A phenylalanine on a loop stands out at the edge of a mostly helical site on the target, a histidine kinase from Phyllobacterium brassicacearum. Beside it runs a nonpolar patch bordered by glutamates and arginines.

Target sequence, possibly a single domain: MPQQVSMAFALPGGEKSTPSRNRPIDLVHLTRETFGNRALEIEILNLFSRQICGIVDRLAHANPDDRVRLAKSLKGSARAIGAFRVAEMAEAVEQAPSDLRKIKDLRPVIDDTRDYIAAITR

Starting minibinder, 91 residues: MNKAKKKKKKSRKEQKEELRREIDRFMKKIKDFLKELADDDDDDDDDGPEIVRPIVRKAYRLFARVFGVYFDDNPEDARFFEEYFEEFLKK

In silico complex, binder last:
């Protein structure tokens, strides 16, 4: 369905991208949030990567109330650094805490994001 | 087989000490960044505090949000970080 997005005119050519094919982290967003300071970017990325280690397992084993709280925290953390796919998936878990399939779908996104962080912070 | 598979898990105490080091490193980098901004030869001007406070507040929020999962699990560390930040701002 490549032409379905006439209505996505809110995503014009310069900023428009296929969100599912882009990098796991929007580096323009991250650079803006860290004032263009590379040392801060690396610090923040490593902090985030450490935090999300094992988070899918935590979500899977949490009761629904804790799952909502954890998913909300993950969403906020992910948005802060520009990991918008993680944030979207975390929001989906927050909105449907009993739907374990959303947690399963989050795992590859987490793994891709951590691999990406490792690659760009070497 | 990558090394992460055999990486030993850190104790909770060791984990908290590493966090404090990360907070200190982050705050030092913010201070260094602010010193570079203040080296415009005019820290007497009220512009200094008006420009610096929004930057520091944004940096604090960024760290707090990025580490939100940890701070949600460890509210005493979140309070320590908040108090450290407020003391830095208020003098």
């Amino acid at each position: 369905m490549p032409q379905q997005v006439s209505m996505a005119f809110a995503l014009p050519g310069g900023e428009k991208s296929t969100p599912s094919r882009n990098r796991p982290i929007d580096l323009v967003h991250l650079t803006r949030e860290t004032f263009g300071n590379r040392a801060l970017e690396i610090e923040i990325l490593n902090l985030f990567s450490r935090q999300i280690c094992g988070i899918v397992d935590r979500l899977a084993h949490a009761n629904p109330d804790d799952r909502v709280r954890l998913a909300k925290s993950l969403k906020g953390s992910a948005r802060a650094i520009g990991a918008f796919r993680v944030a979207e998936m975390a929001e989906a878990v927050e909105q449907a805490p009993s739907d374990l399939r959303k947690i399963k779908d989050l795992r590859p996104v987490i793994d891709d994001t951590r691999d990406y962080i490792a690659a760009i912070t070497r | 087989m990558n090394k992460a598979k055999k990486k030993k898990k850190k104790s909770r105490k060791e984990q908290k000490e590493e966090l404090r080091r990360e907070i200190d490193r982050f705050m030092k980098k913010i201070k260094d960044f602010l010193k570079e901004l203040a080296d415009d030869d005019d820290d007497d001007d009220d512009d200094g505090p008006e420009i610096v406070r929004p930057i520091v507040r944004k940096a604090y929020r960024l760290f707090a949000r990025v580490f939100g999962v940890y701070f949600d699990d460890n509210p005493e560390d979140a309070r320590f970080f908040e108090e450290y930040f407020e003391e830095f701002l208020k003098k």

The binder meets the site with helices 2 and 3. All structures and outcomes here are computed rather than measured, and real binding may differ. Each mutant is made from and compared with the current lead, initially the starting design.

## Mutant 1: I55V

I55V, in binder helix 3, leaves predicted binding about the same and is not kept. Valine rests against target F35 as isoleucine does, so the shorter nonpolar side chain appears sufficient.

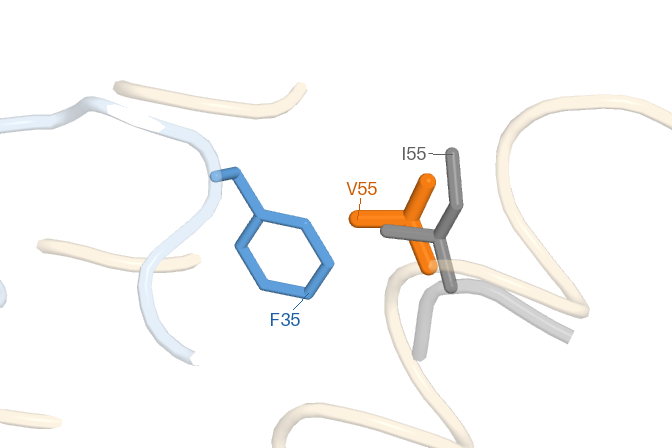
I55V beside target F35, with the old side chain gray, the new one orange and the target blue. Here and below, any dashes link polar atoms that lie close in one sampled model; the text counts only contacts that most of the models share.

## Mutant 2: R25H

R25H, in helix 2, is neither favored nor disfavored by the calculation, and the lead stands. A hydrogen bond replaces the salt bridge to target E43, suggesting that either polar interaction serves.

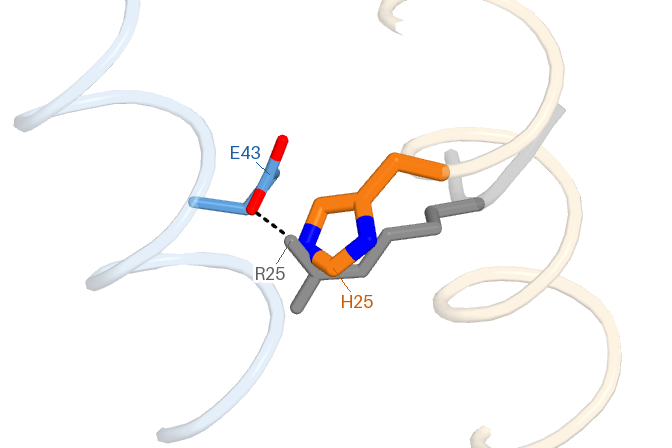
R25H beside target E43.

## Mutant 3: F26H and K29V

Combining F26H and K29V in helix 2 gives a far poorer predicted binder, which is dropped. In the lead, F26 lies against target L40, E43 and I44, and K29 against target A39 and L40. The mutant cannot be placed reliably. Polar histidine may suit this largely nonpolar surface badly, but the changes are not separated.

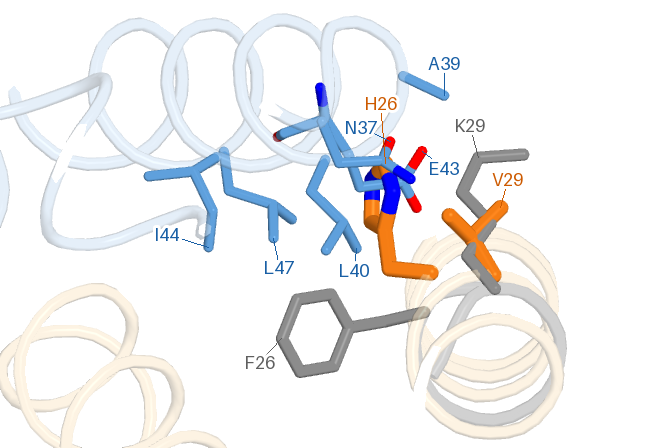
F26H and K29V overlaid on the earlier pose, near target A39, L40, E43 and I44.

## Mutant 4: K5D and A59L

K5D with A59L makes a better predicted binder, which becomes the current lead. Binder position 5, in helix 1, makes no lasting target contact either way. In helix 3, A59 only grazes target F35, whereas leucine packs against both F35 and L40. This added packing plausibly outweighs losses elsewhere, including binder I30 against target L40, although neither change is tested alone.

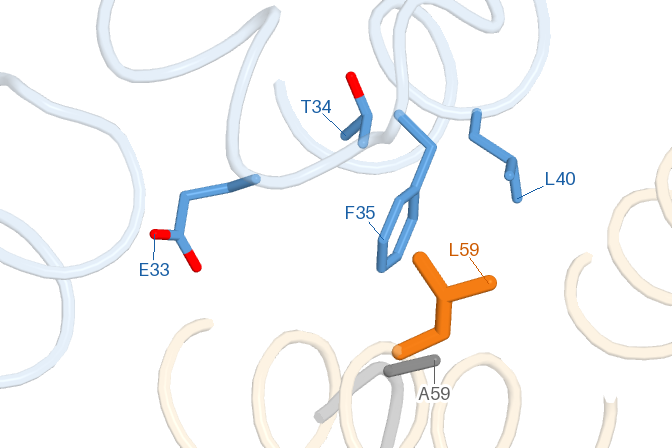
A59L near target E33, T34, F35 and L40.

## Mutant 5: V66H and Y70M

The helix 3 pair V66H and Y70M is strongly disfavored by the calculation and discarded. Binder V66 sits among target I44, L47, F48 and I81, while Y70 has a backbone hydrogen bond to target Q51. No dependable bound arrangement emerges for the mutant. Histidine may be too large and polar for the valine's pocket, though Y70M could contribute.

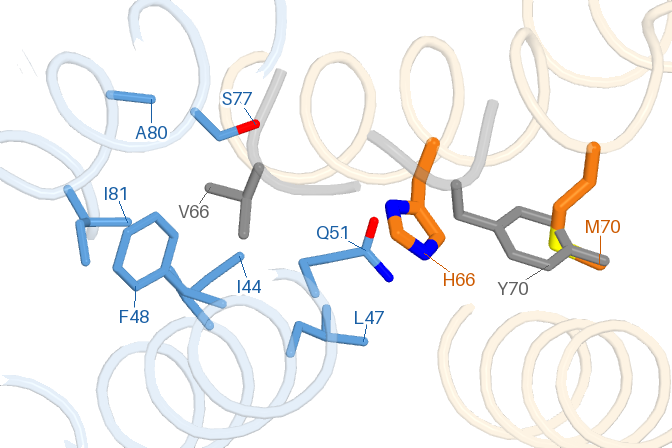
V66H and Y70M overlaid on the earlier pose, near target I44, L47, F48, Q51 and I81.

## Mutant 6: E22D

E22D, in helix 2, is favored by the calculation and joins K5D and A59L in the current lead. Aspartate keeps the contact with target L47 and the salt bridge to target R50, but no longer holds a negative charge close to target E43, which now pairs with binder K29. Relief of charge repulsion is a likely explanation.

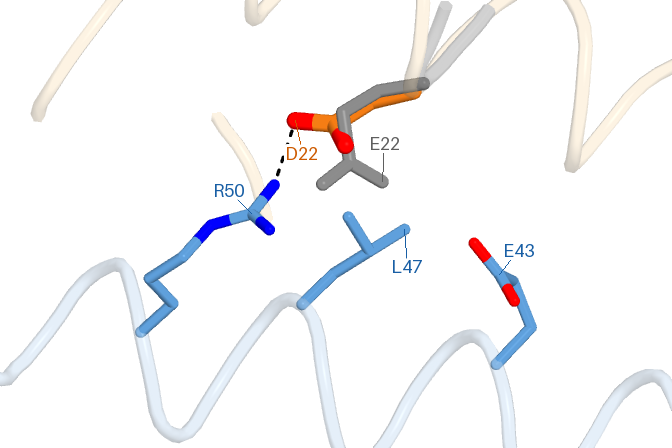
E22D near target E43, L47 and R50.

## Mutant 7: K6P and L19Q

With K6P in helix 1 and L19Q in helix 2, the mutant is a much poorer predicted binder and is set aside. Neither original residue steadily contacts the target, and Q19 only brushes target R50 and Q51. The bridge from binder K29 to target E43 is lost. Either change could disturb the binder's own structure, proline by breaking a helix and glutamine by weakening nonpolar packing.

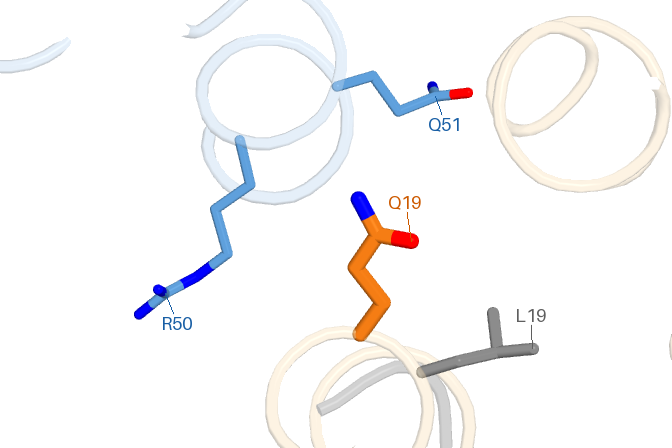
L19Q near target R50 and Q51, with the old binder overlaid on the new pose.

## Mutant 8: L19Q

L19Q alone is heavily disfavored by the calculation and is not kept, so the loss does not require K6P. Glutamine skims target L47, R50 and Q51, and binder K29 again loses its bridge to target E43. Leucine may help position the binding helices, since its direct contacts do not explain so large an effect.

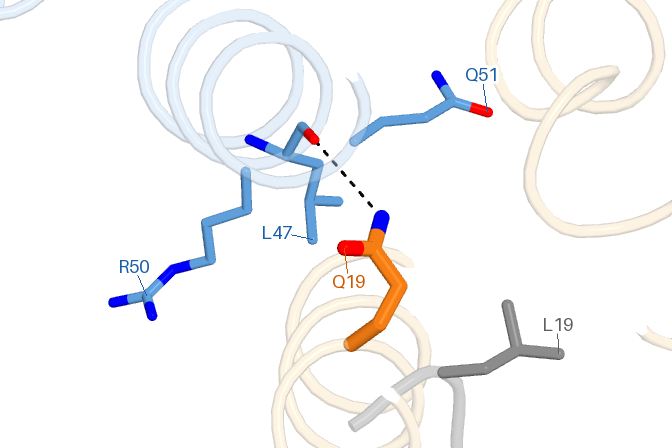
L19Q near target L47, R50 and Q51, with the old binder overlaid on the new pose.

## Mutant 9: R65K

R65K, in helix 3, yields a comparable predicted binder, leaving the lead unchanged. Lysine retains the packing against target A80 and the backbone hydrogen bond to target S77, neither of which seems to require arginine.

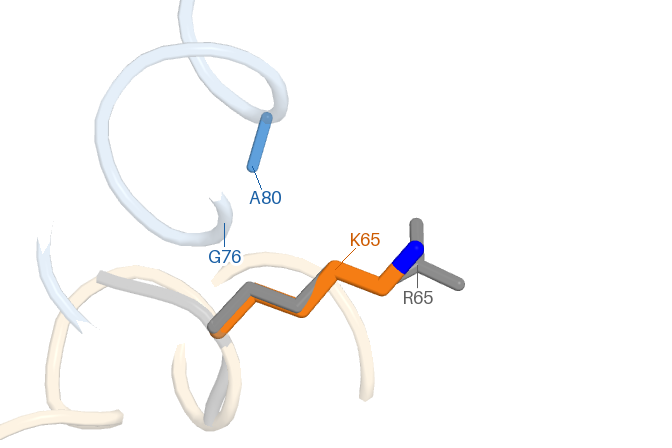
R65K near target G76 and A80.

## Mutant 10: K7Y and R65K

Pairing K7Y with R65K makes little difference to the calculation, and neither is retained. Binder position 7, in helix 1, has no stable target contact, and K65 behaves as before. New salt bridges, from binder K58 to target E33 and from binder D72 and D73 to target R69, bring no evident benefit.

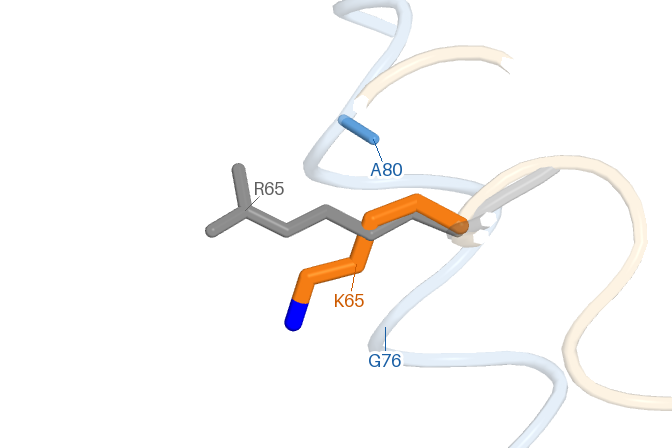
R65K in the double mutant, near target G76 and A80.

## Mutant 11: M1S

M1S is neutral in the calculation and is not adopted. Neither residue at the binder's N-terminus holds a contact with the target.

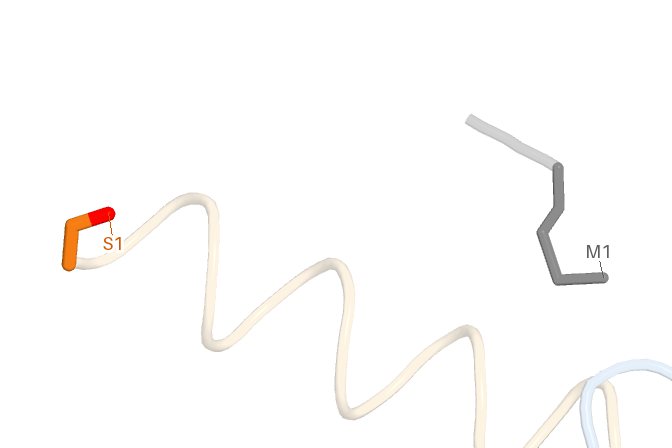
M1S with the old binder overlaid on the new pose and no target residue close enough to draw.

## Mutant 12: V69E

V69E, in helix 3, produces a far poorer predicted binder, so valine stays. Valine packs against target I55, L70 and S73. Glutamate gives up target I55 and pairs with target R58, while binder D73 loses its own bridge to that arginine. The change appears merely to swap salt bridges while putting charge on a partly nonpolar patch.

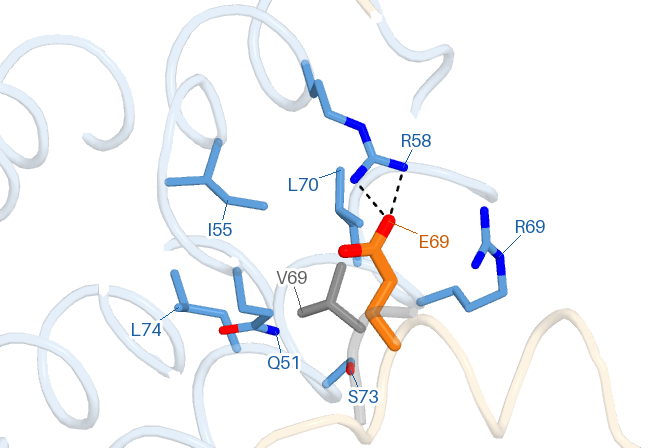
V69E near target I55, R58, L70 and S73.

## Mutant 13: K3E

K3E leaves predicted binding essentially level, and the lead stands. The charge reversal falls in the binder's N-terminal loop, without a persistent target partner.

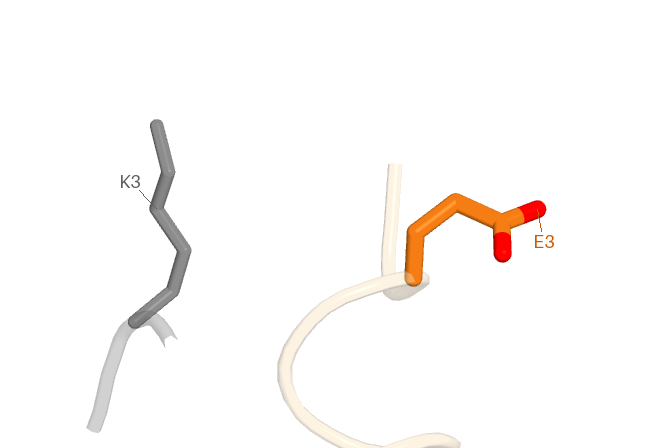
K3E with the old binder overlaid on the new pose and no target residue in drawing range.

## Mutant 14: A4R

The calculation is indifferent to A4R, which is not carried forward. Neither alanine nor arginine at this helix 1 position engages the target consistently.

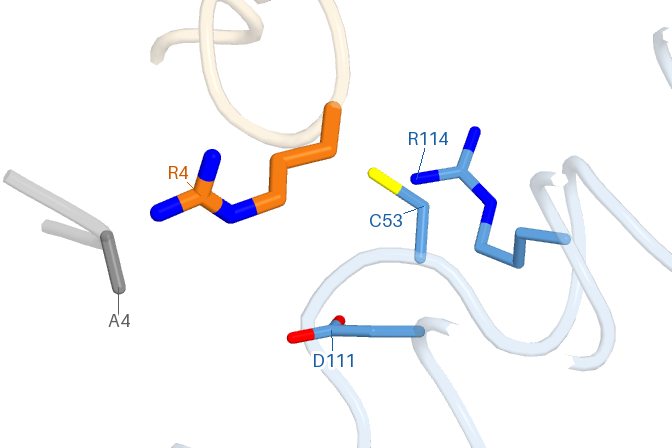
A4R with target C53, D111 and R114, the old binder overlaid on the new pose.

## Mutant 15: D46K and F63L

D46K with F63L gives a similar predicted binder, and the lead is unchanged. Binder position 46 lies in a loop with no settled target contact. In helix 3, F63 packs against target L47, whereas leucine only just reaches target I44 and L47. The aromatic ring therefore seems dispensable, at least in this pair.

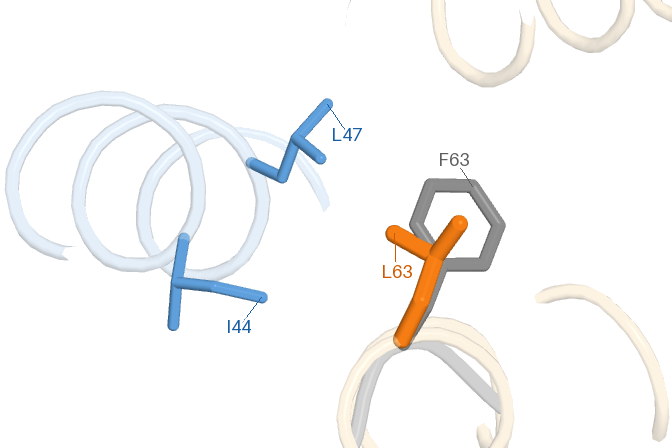
F63L near target I44 and L47.

## Mutant 16: L62Y

L62Y, in helix 3, is sharply disfavored by the calculation and dropped. Tyrosine keeps leucine's contacts with target E33, I44 and A80, adding target L30 and a hydrogen bond to the A80 backbone. However, binder R65 loses target A80, binder V66 shifts off target L47, and binder K29 loses its salt bridge. The larger ring may crowd its neighbors out of position.

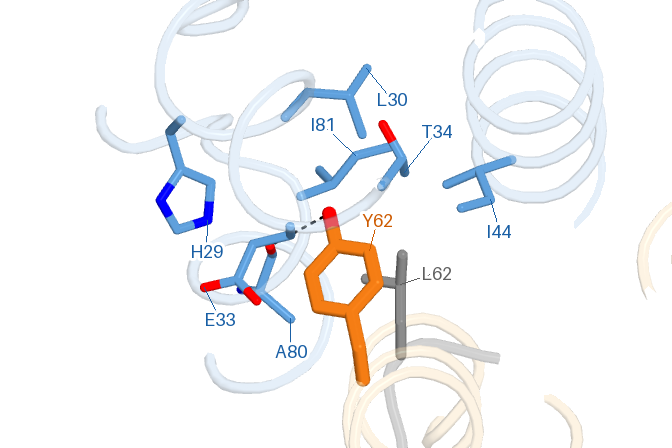
L62Y near target L30, E33, I44 and A80.

## Mutant 17: F33M and L59K

F33M in helix 2 and L59K in helix 3 together leave predicted binding much as it is, and neither is kept. Methionine preserves contact with target F35 and L40 but loses N37. Lysine loses target L40, yet still lies against F35 and forms a salt bridge with target E33. Its long chain may partly stand in for leucine, though the two changes could offset each other.

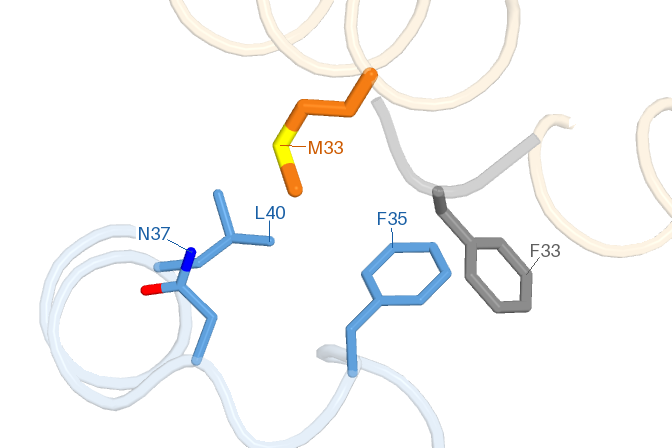
F33M near target F35, N37 and L40, with the old binder overlaid on the new pose.

## Mutant 18: F26W and L62V

F26W with L62V roughly ties the current lead in the calculation and does not replace it. Tryptophan covers target L40, E43 and I44 as phenylalanine does. Valine keeps target I44 but loses E33 and A80. Both remain hydrophobic, which may explain why the pair is tolerated.

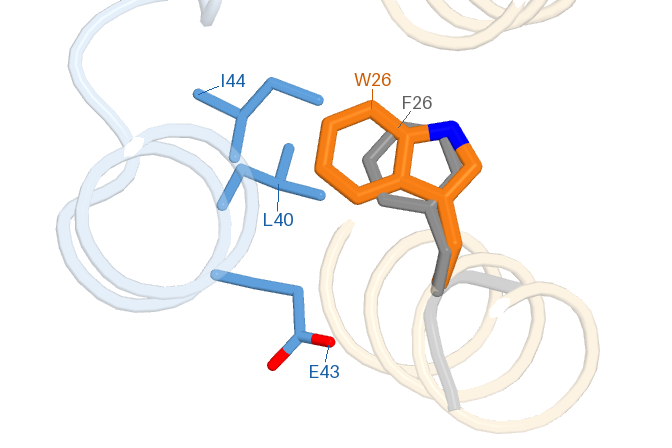
F26W near target L40, E43 and I44.

## Mutant 19: I55K

I55K makes a much poorer predicted binder and is discarded. Lysine still touches target F35, but binder R25 and K29 lose packing against target E43 and A39, respectively. Since valine is tolerated here in the starting design, the position probably needs a compact nonpolar side chain.

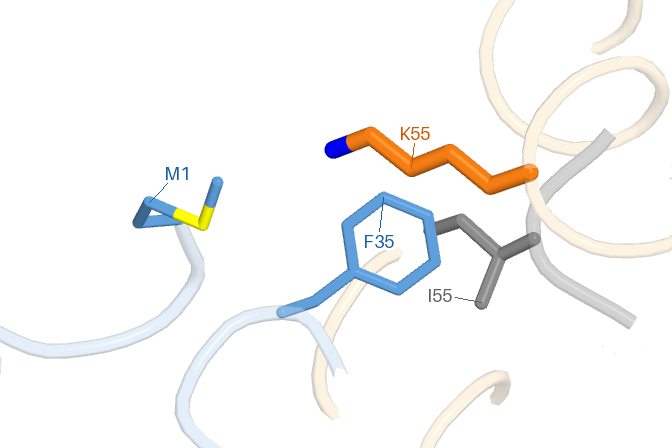
Binder I55K near target M1 and F35.

## Final design and target preferences

The best design overall carries K5D, A59L and E22D. It is a far better predicted binder than the start, with a confidently modeled interface.

Final sequence: MNKADKKKKKSRKEQKEELRRDIDRFMKKIKDFLKELADDDDDDDDDGPEIVRPIVRKLYRLFARVFGVYFDDNPEDARFFEEYFEEFLKK

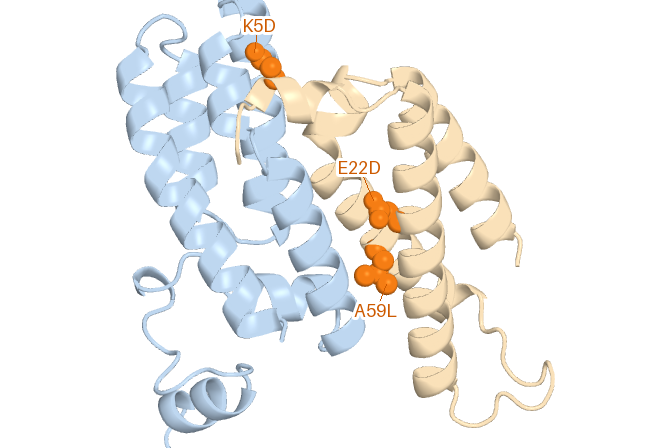
The final complex, with the target pale blue, the binder pale orange and the changed side chains as orange spheres.

The predictions favor a nonpolar face across binder helices 2 and 3. Binder F33, I55 and L59 gather around target F35, while binder F26, L62 and V66 cover the patch formed by target L40, I44, L47 and F48. Binder V69 extends this face to target I55 and L70. The favored pattern is an aromatic residue at binder position 26, compact aliphatic residues at 55, 62, 66 and 69, probably something longer than alanine at 59, and leucine retained at 19.

At the rim, the predictions favor complementary charges: a short acid at binder position 22 that reaches target R50 while staying clear of target E43, and basic or hydrogen-bonding partners for E43 at binder positions 25 and 29. They disfavor lysine at 55, glutamate at 69, glutamine at 19 and tyrosine at 62, and, on evidence from paired changes only, histidine at 26 or 66. Extra salt bridges alone, and the single changes near the binder's N-terminus, offer little predicted gain.